# Side-chain replacements in a minibinder against a GYD domain-containing protein

The binder covered a surface formed by an exposed β-strand edge and the adjoining helix of its target, a GYD domain-containing protein from a Thermoplasmata archaeon. This surface mixed small and hydrophobic side chains with several acidic ones. All structures and effects on binding described here were computed, and none was measured.

Target sequence: MLFHVTHVHTPETCPSDDPERIKATFGKMLSIADELGVTVHSLYSNNIAHTMYMVVESDSAESISKMMDPTLKIAHAEISPIVDAHEVMNRLMENPSS

Starting binder, 91 residues: SIAEEIHRLLSRLIPEIAESPAARDHIVAVLGTNGFKLVIELDKQGRKVETFSNAVVGKSLRIEYAPDGTVTVILSEDGKEVRRFTHNLNQ

Co-folded model of the target and the binder:
């Protein structure tokens, strides 16, 4: 199942100028994804908003929750279930007619 | 309906969710697959807080994990707490 993740930190907690903090937070988060059964399909950021966006795939929201643990001292995460919109739109356009 | 099924599940399992990691894993998976949005944060006491909510269903489930092993589960309907259960895993 696909999930969208919005990961938000603050200017005060931002690790961007410290490679060791980046490794310990976001680096660790990504490094444990595979053992938790979480596939990370994409990772993008809006640096001005101090926000990162991910699309991840997992059988369980709890695995995604555990994946976030290394980052929780600097950030919070919002995780929303999502679907493949191309699949949904294609299904809806298969409209029966007379 | 989904709302009725979720209500029955949560009403039955709230004590187990607080007491058992396996029950928590199960309910987290069920809520995630039923369109609940999950927010994960630390509170100011250092507890991990997981909040599952679905505005269409009008329910939220909050799970607080204290460092001392205390797990608190709070069910809210339309923004109001309707049930609470607490268990300490270290007793």
């Amino acid at each position: 199942m696909l999930f969208h993740v919005t990961h938000v930190h603050t200017p005060e907690t931002c690790p961007s100028d410290d490679p060791e903090r980046i490794k310990a937070t976001f680096g660790k988060m990504l490094s444990i994804a595979d053992e938790l059964g979480v596939t990370v399909h994409s990772l993008y950021s809006n640096n001005i908003a101090h926000t990162m966006y991910m699309v991840v795939e997992s059988d369980s929201a709890e695995s995604i929750s555990k994946m976030m643990d290394p980052t929780l001292k600097i950030a919070h995460a919002e995780i929303s279930p999502i679907v493949d919109a191309h699949e949904v739109m294609n299904r809806l356009m298969e409209n029966p007619s007379s | 309906s989904i709302a009725e099924e979720i209500h029955r599940l949560l009403s039955r399992l709230i004590p187990e969710i607080a007491e058992s990691p396996a029950a928590r894993d199960h309910i987290v998976a069920v809520l995630g697959t039923n369109g609940f949005k999950l927010v994960i944060e630390l509170d100011k006491q250092g507890r991990k807080v997981e909040t599952f909510s679905n505005a269409v269903v009008g329910k939220s489930l909050r799970i607080e994990y204290a460092p001392d092993g205390t797990v608190t589960v709070i069910l809210s309907e339309d923004g109001k707490e309707v049930r609470r259960f607490t268990h300490n895993l270290n007793q």

The target strand included A77, E78 and I79, and the helix included A61, E62, S65, D69 and L72. Each trial was made on, and compared with, the best design up to that point, termed the template.

Trial 1. The replacement was E to R at position 50, in binder strand 2, where the glutamate had hydrogen-bonded to target S65. The resulting sequence was predicted to bind more loosely, and the starting design remained the template. R50 exchanged that hydrogen bond for a salt bridge with target E62. Binder R24 also paired with E62, while binder V39 lost contact with target E78. The new charge pairs apparently did not compensate for the lost interactions.

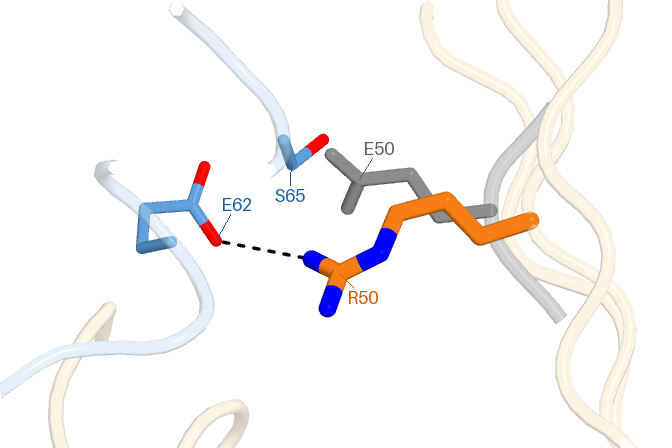
E to R at position 50 with target E62 and S65, showing the old side chain in gray, the new one in orange and target residues in blue. The close-ups each come from a single predicted structure, whose polar contacts are dashed; the text counts only contacts that most of the models share.

Trial 2. I to V at position 40 altered a strand 1 residue that had rested against target S65, L72 and I79 and shared a backbone hydrogen bond with A77. Carrying valine, the binder was expected to attach more firmly, and it became the template. V40 kept all these interactions except the contact with I79. Valine retains the β-branching that suits a strand but is one carbon smaller, which may have eased the fit.

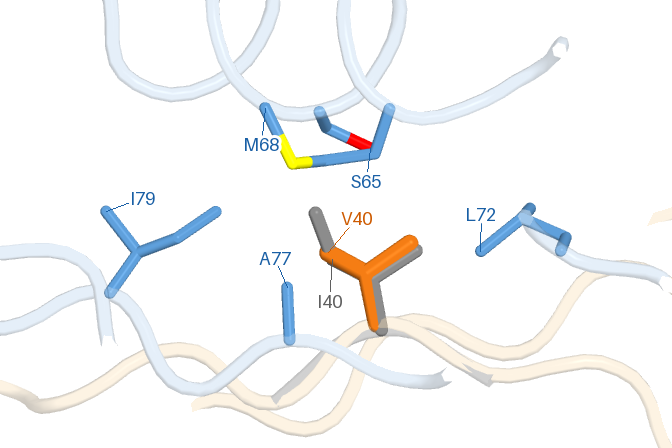
I to V at position 40, with target S65, M68, L72, A77 and I79.

Trial 3. R to K at position 83 changed a strand 5 residue that had no persistent contact with the target. The prediction indicated little effect on affinity, and the template was kept. Lysine made no lasting contact either, so this charge-preserving replacement probably left the interface undisturbed.

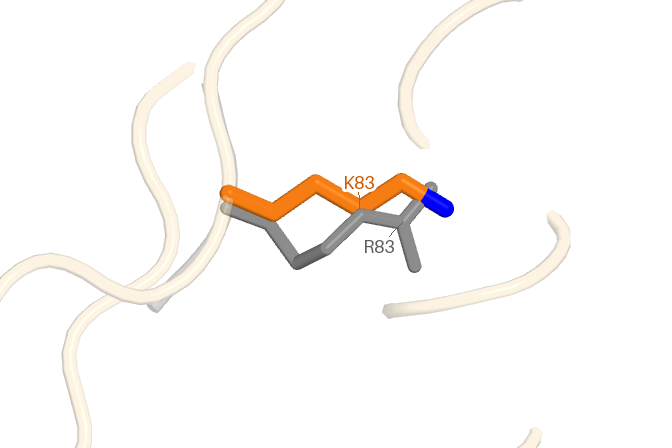
R to K at position 83, with no target residue near enough to be drawn.

Trial 4. V to L at position 28 enlarged a helix 3 residue that had touched target A61. The variant was modelled to associate about as readily as the template and was not adopted. L28 lay against target E62 instead, and binder D25 came near the like charge of that glutamate. One modest contact seems to have been traded for another.

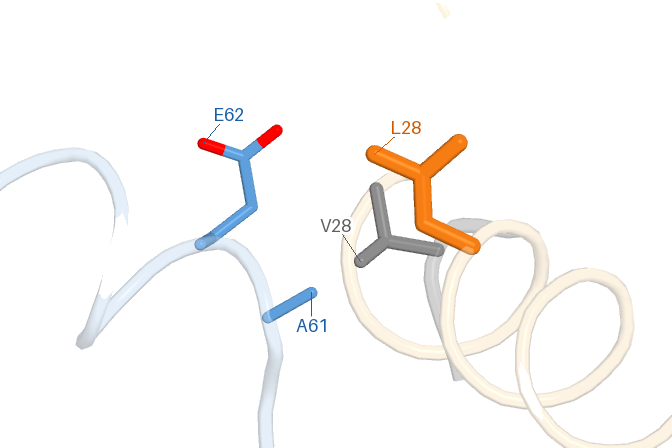
V to L at position 28, with target A61 and E62.

Trial 5. Three replacements were combined: V to T at position 28, K to M at position 37 and K to T at position 48. Binder V28 had touched target A61, and binder K37 had formed a salt bridge with target E78. Binder K48, in strand 2, had hydrogen-bonded to the side chain and backbone of target S65, leaned on L72 and formed a salt bridge with D69. Predicted affinity was lowered, so the template stood. T28 only grazed target E62, M37 moved to target S80, and T48 scarcely reached target D69 and L72. The loss of both salt bridges and the S65 hydrogen bonds was a plausible cause, although the individual effects were not separated.

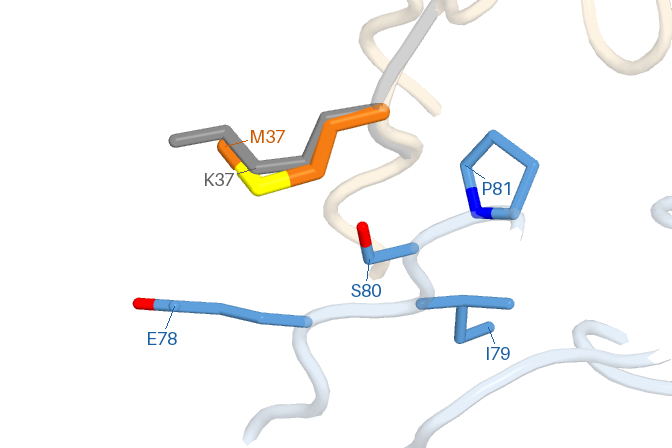
K to M at position 37, with target E78, I79, S80 and P81.

Trial 6. This trial joined G to W at position 32, L to Q at position 38 and K to V at position 48. The loop glycine had lightly brushed target M1 and P81. The strand 1 leucine had contacted target A61 and I79, with a backbone hydrogen bond to the latter, and the lysine had engaged target S65, D69 and L72. The sequence was predicted to bind far more loosely and was set aside. It could not be placed reliably on the target, so no new contacts could be assigned. Bulk in the loop, a polar group at a hydrophobic site and removal of the lysine could each have contributed.

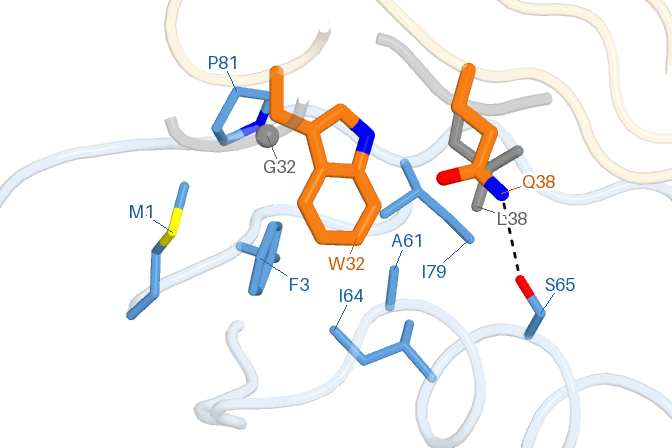
L to Q at position 38 and G to W at position 32, with target M1, F3, A61, I64, S65, I79 and P81.

Trial 7. Y to K at position 65 was made in binder strand 3, where the tyrosine had only just reached target E62. With lysine, the binder was expected to attach about as firmly, and the template was unchanged. K65 formed a salt bridge with E62, while binder K48 lost its close packing against target D69. Charge pairs must compete with water, which may be why this one brought no net benefit.

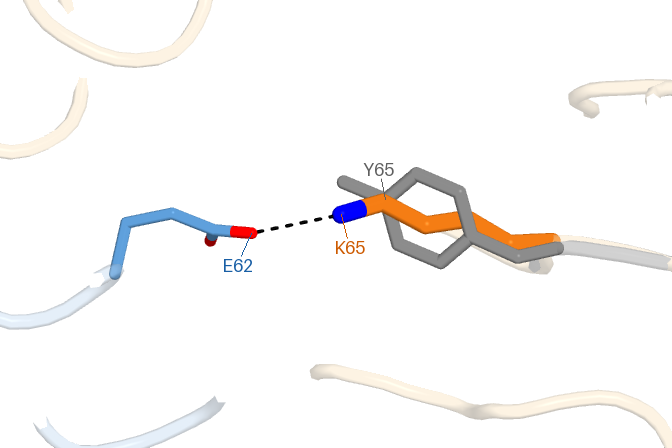
Y to K at binder position 65, with target E62.

Trial 8. L to W at position 38 enlarged the side chain that had lain against target A61 and I79. The calculation suggested essentially unchanged affinity, and leucine was retained. W38 preserved both contacts and the backbone hydrogen bond, and also reached target F3 and I64. Among other shifts, binder V39 lost contact with target E78, and binder V40 with target S65. Gains around the large ring may have been offset further along the strand.

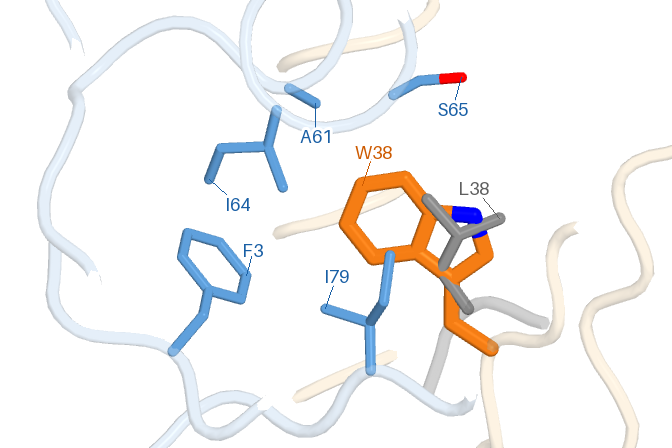
L to W at position 38, with target F3, A61, I64, S65 and I79.

Trial 9. L to M at position 38 replaced the same leucine beside target A61 and I79. This variant was modelled to associate about as readily as the template, which was kept. M38 maintained the leucine's interactions and added target S65, while binder K48 ceased to pack against target D69. The site appeared to accept hydrophobic side chains of quite different shapes.

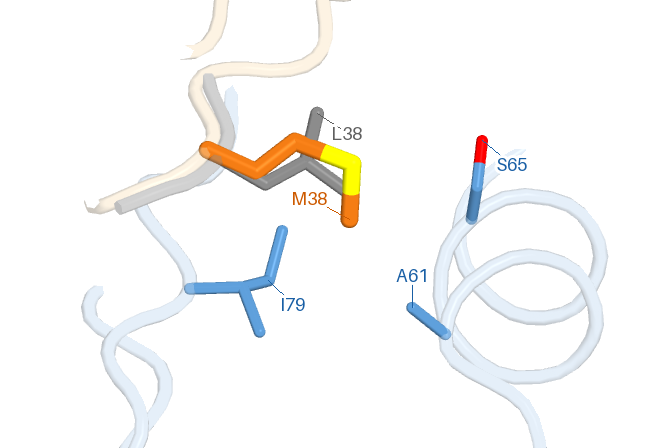
L to M at position 38, with target A61, S65 and I79.

Trial 10. V to L at position 40 lengthened the side chain that had met target S65 and L72. Relative to the template, computed affinity was lowered, and valine stayed. L40 kept the backbone hydrogen bond and touched target S65, M68, L72, A77 and I79, but binder L38 lost contact with target A61. Despite its wider reach, leucine may have displaced the neighboring part of the strand, and it also lacks valine's β-branching.

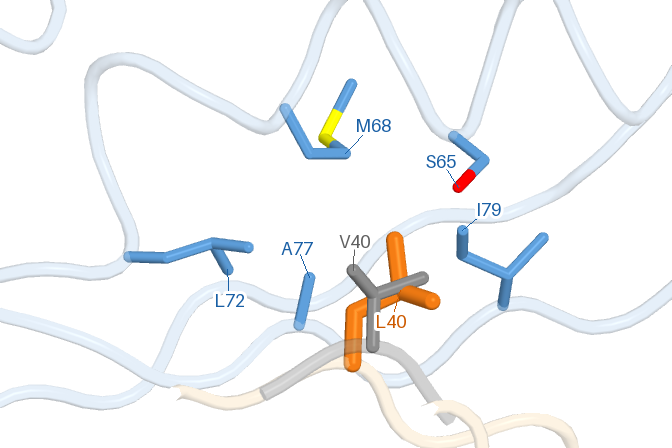
V to L at position 40, with target S65, M68, L72, A77 and I79.

Trial 11. K to Y at position 37 changed the strand 1 lysine that had lain along target E78 and formed a salt bridge with it. The sequence containing tyrosine was predicted to bind more loosely and was not carried forward. Y37 rested on target S80 instead, and binder L38 and V39 lost their respective contacts with target A61 and E78. In this binding orientation, the charge pair probably helped to seat the strand.

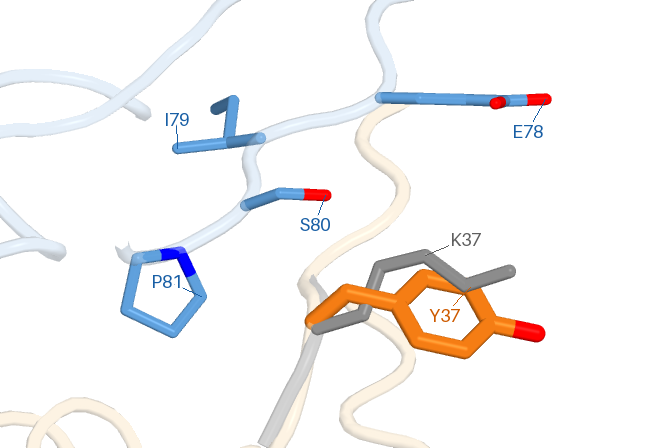
K to Y at position 37, with target E78, I79, S80 and P81.

Trial 12. K to W at position 48 replaced the lysine that had bonded to target S65, paired with D69 and touched L72. Carrying tryptophan, the binder was expected to attach far less firmly, and the template was retained. No dependable arrangement of the complex emerged. A bulky, neutral ring presumably could not stand in for a flexible chain with a charged, hydrogen-bonding tip. This single replacement also suggested that losing K48 had contributed in trials 5 and 6.

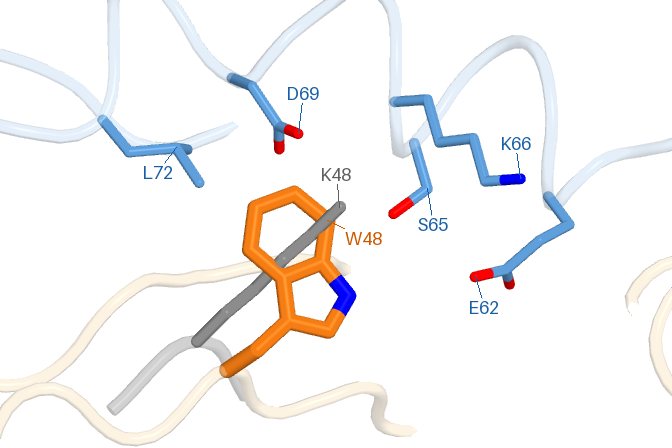
K to W at position 48, with the variant laid onto the earlier design's pose beside target E62, S65, K66, D69 and L72.

Trial 13. V to Y at position 40 placed an aromatic ring where valine had touched target S65 and L72. The variant was modelled to associate far less readily than the template and was dropped. Y40 kept the backbone hydrogen bond and met target S65 and I79, but not L72. Binder L38 and V39 lost their contacts with target A61 and E78, although binder P21 and D25 gained others around target S60 to E62. Together with isoleucine and leucine, tyrosine pointed to a site with little room for anything larger than valine.

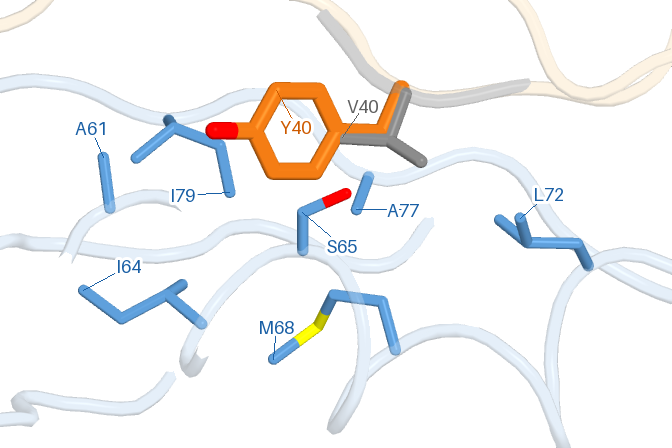
V to Y at position 40, with target A61, I64, S65, M68, L72, A77 and I79.

Trial 14. The replacements were L to Y at position 9 in helix 1, G to D at position 35 in a loop and Y to F at position 65 in strand 3. The leucine had made no persistent target contact, while the glycine and tyrosine had only skimmed target P81 and E62, respectively. Predicted affinity was greatly raised, and this design became the template. The binder shifted on the target, with Y9 lying against target E62 and neither D35 nor F65 making a lasting contact. Binder I2 now touched target M1 and A61, and binder E5 hydrogen-bonded to target S60. Binder V28 left target A61, and binder K37 lost its packing and salt bridge with target E78. Recruitment of helix 1 probably accounted for the gain, but no single replacement could be credited.

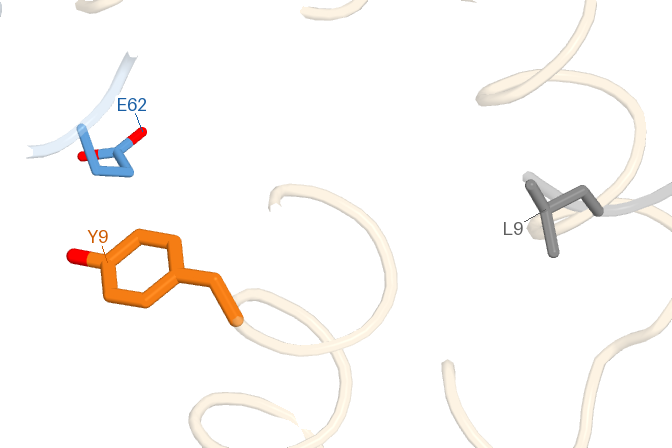
L to Y at position 9, with the old binder laid onto the new pose beside target E62.

Trial 15. Y to F at position 9 removed the hydroxyl from the ring that had rested on target E62. The sequence was predicted to bind about as tightly, and tyrosine was kept. F9 preserved the contact, and binder I2 additionally reached target F3. The hydroxyl therefore seemed dispensable.

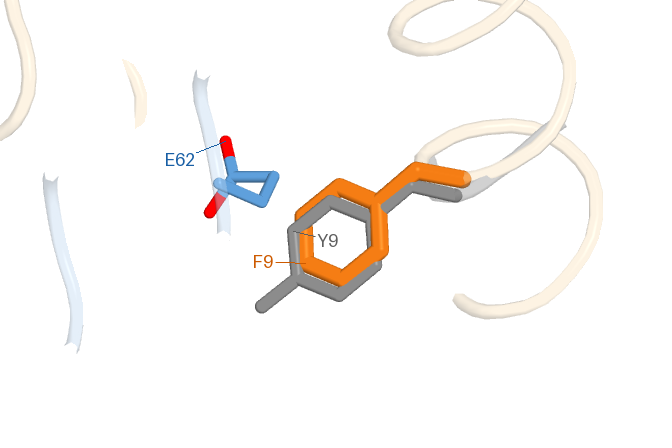
Y to F at position 9, with target E62.

Trial 16. Y to R at position 9 substituted a positively charged side chain for the ring against target E62. With arginine, the binder was expected to attach with roughly equal firmness, and the template stood. R9 still lay against E62 and added a salt bridge to it, as did binder R12. An aromatic ring was apparently not required, and extra charge pairing with E62 again gave no clear advantage.

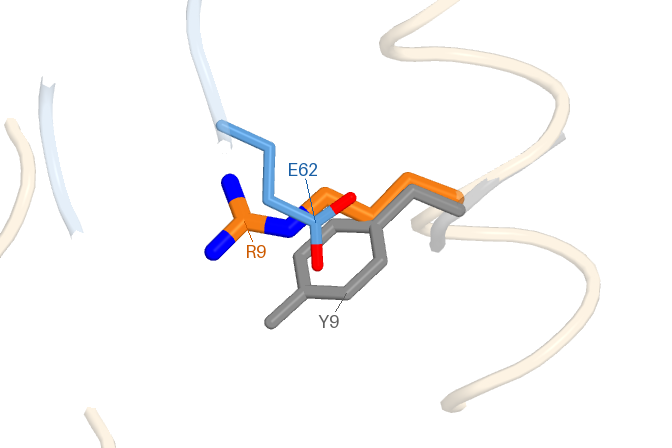
Y to R at position 9, with target E62.

The best design overall came from trial 14. It combined I to V at position 40, L to Y at position 9, G to D at position 35 and Y to F at position 65. Its predicted binding was far stronger than that of the starting design, and its interface was modelled with confidence.

Final binder: SIAEEIHRYLSRLIPEIAESPAARDHIVAVLGTNDFKLVVELDKQGRKVETFSNAVVGKSLRIEFAPDGTVTVILSEDGKEVRRFTHNLNQ

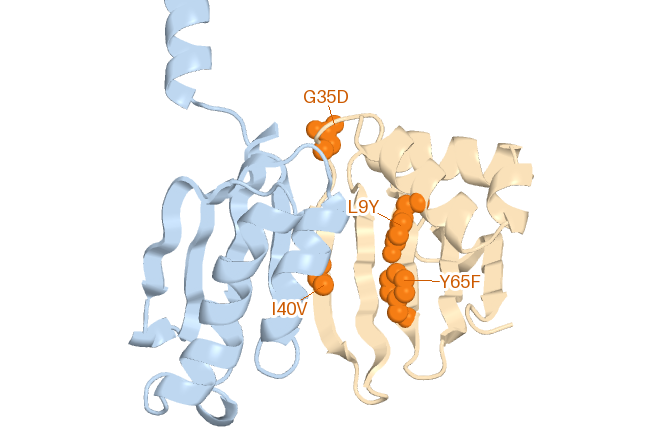
The whole final complex, with the target in pale blue, the binder in pale orange and side chains that differ from the start as orange spheres.

Taken together, the predictions favored a binder strand paired with the target's strand edge, through backbone hydrogen bonds from binder positions 38 and 40 to target I79 and A77. Position 38 accepted the hydrophobic side chains leucine, methionine and tryptophan, whereas position 40 preferred small, β-branched valine. Along the target helix, they favored lysine at binder position 48 to engage target S65, D69 and L72, and glutamate over arginine at position 50 to hydrogen-bond with target S65. Binder L42 covered target L72 and K73, F36 covered target F3 and P81, and F52 met target A61, although these hydrophobic positions were not varied.

The favored orientation also brought binder I2, E5, I6 and Y9 onto the patch formed by target M1 and S60 to E62, with tyrosine, phenylalanine and arginine serving similarly at position 9. Lysine at binder position 37 appeared useful in the earlier orientation, but its salt bridge was absent from the final one. The predictions argued against enlarging position 40 or removing the lysine at position 48, and gave no support to adding salt bridges with target E62 as a route to tighter binding.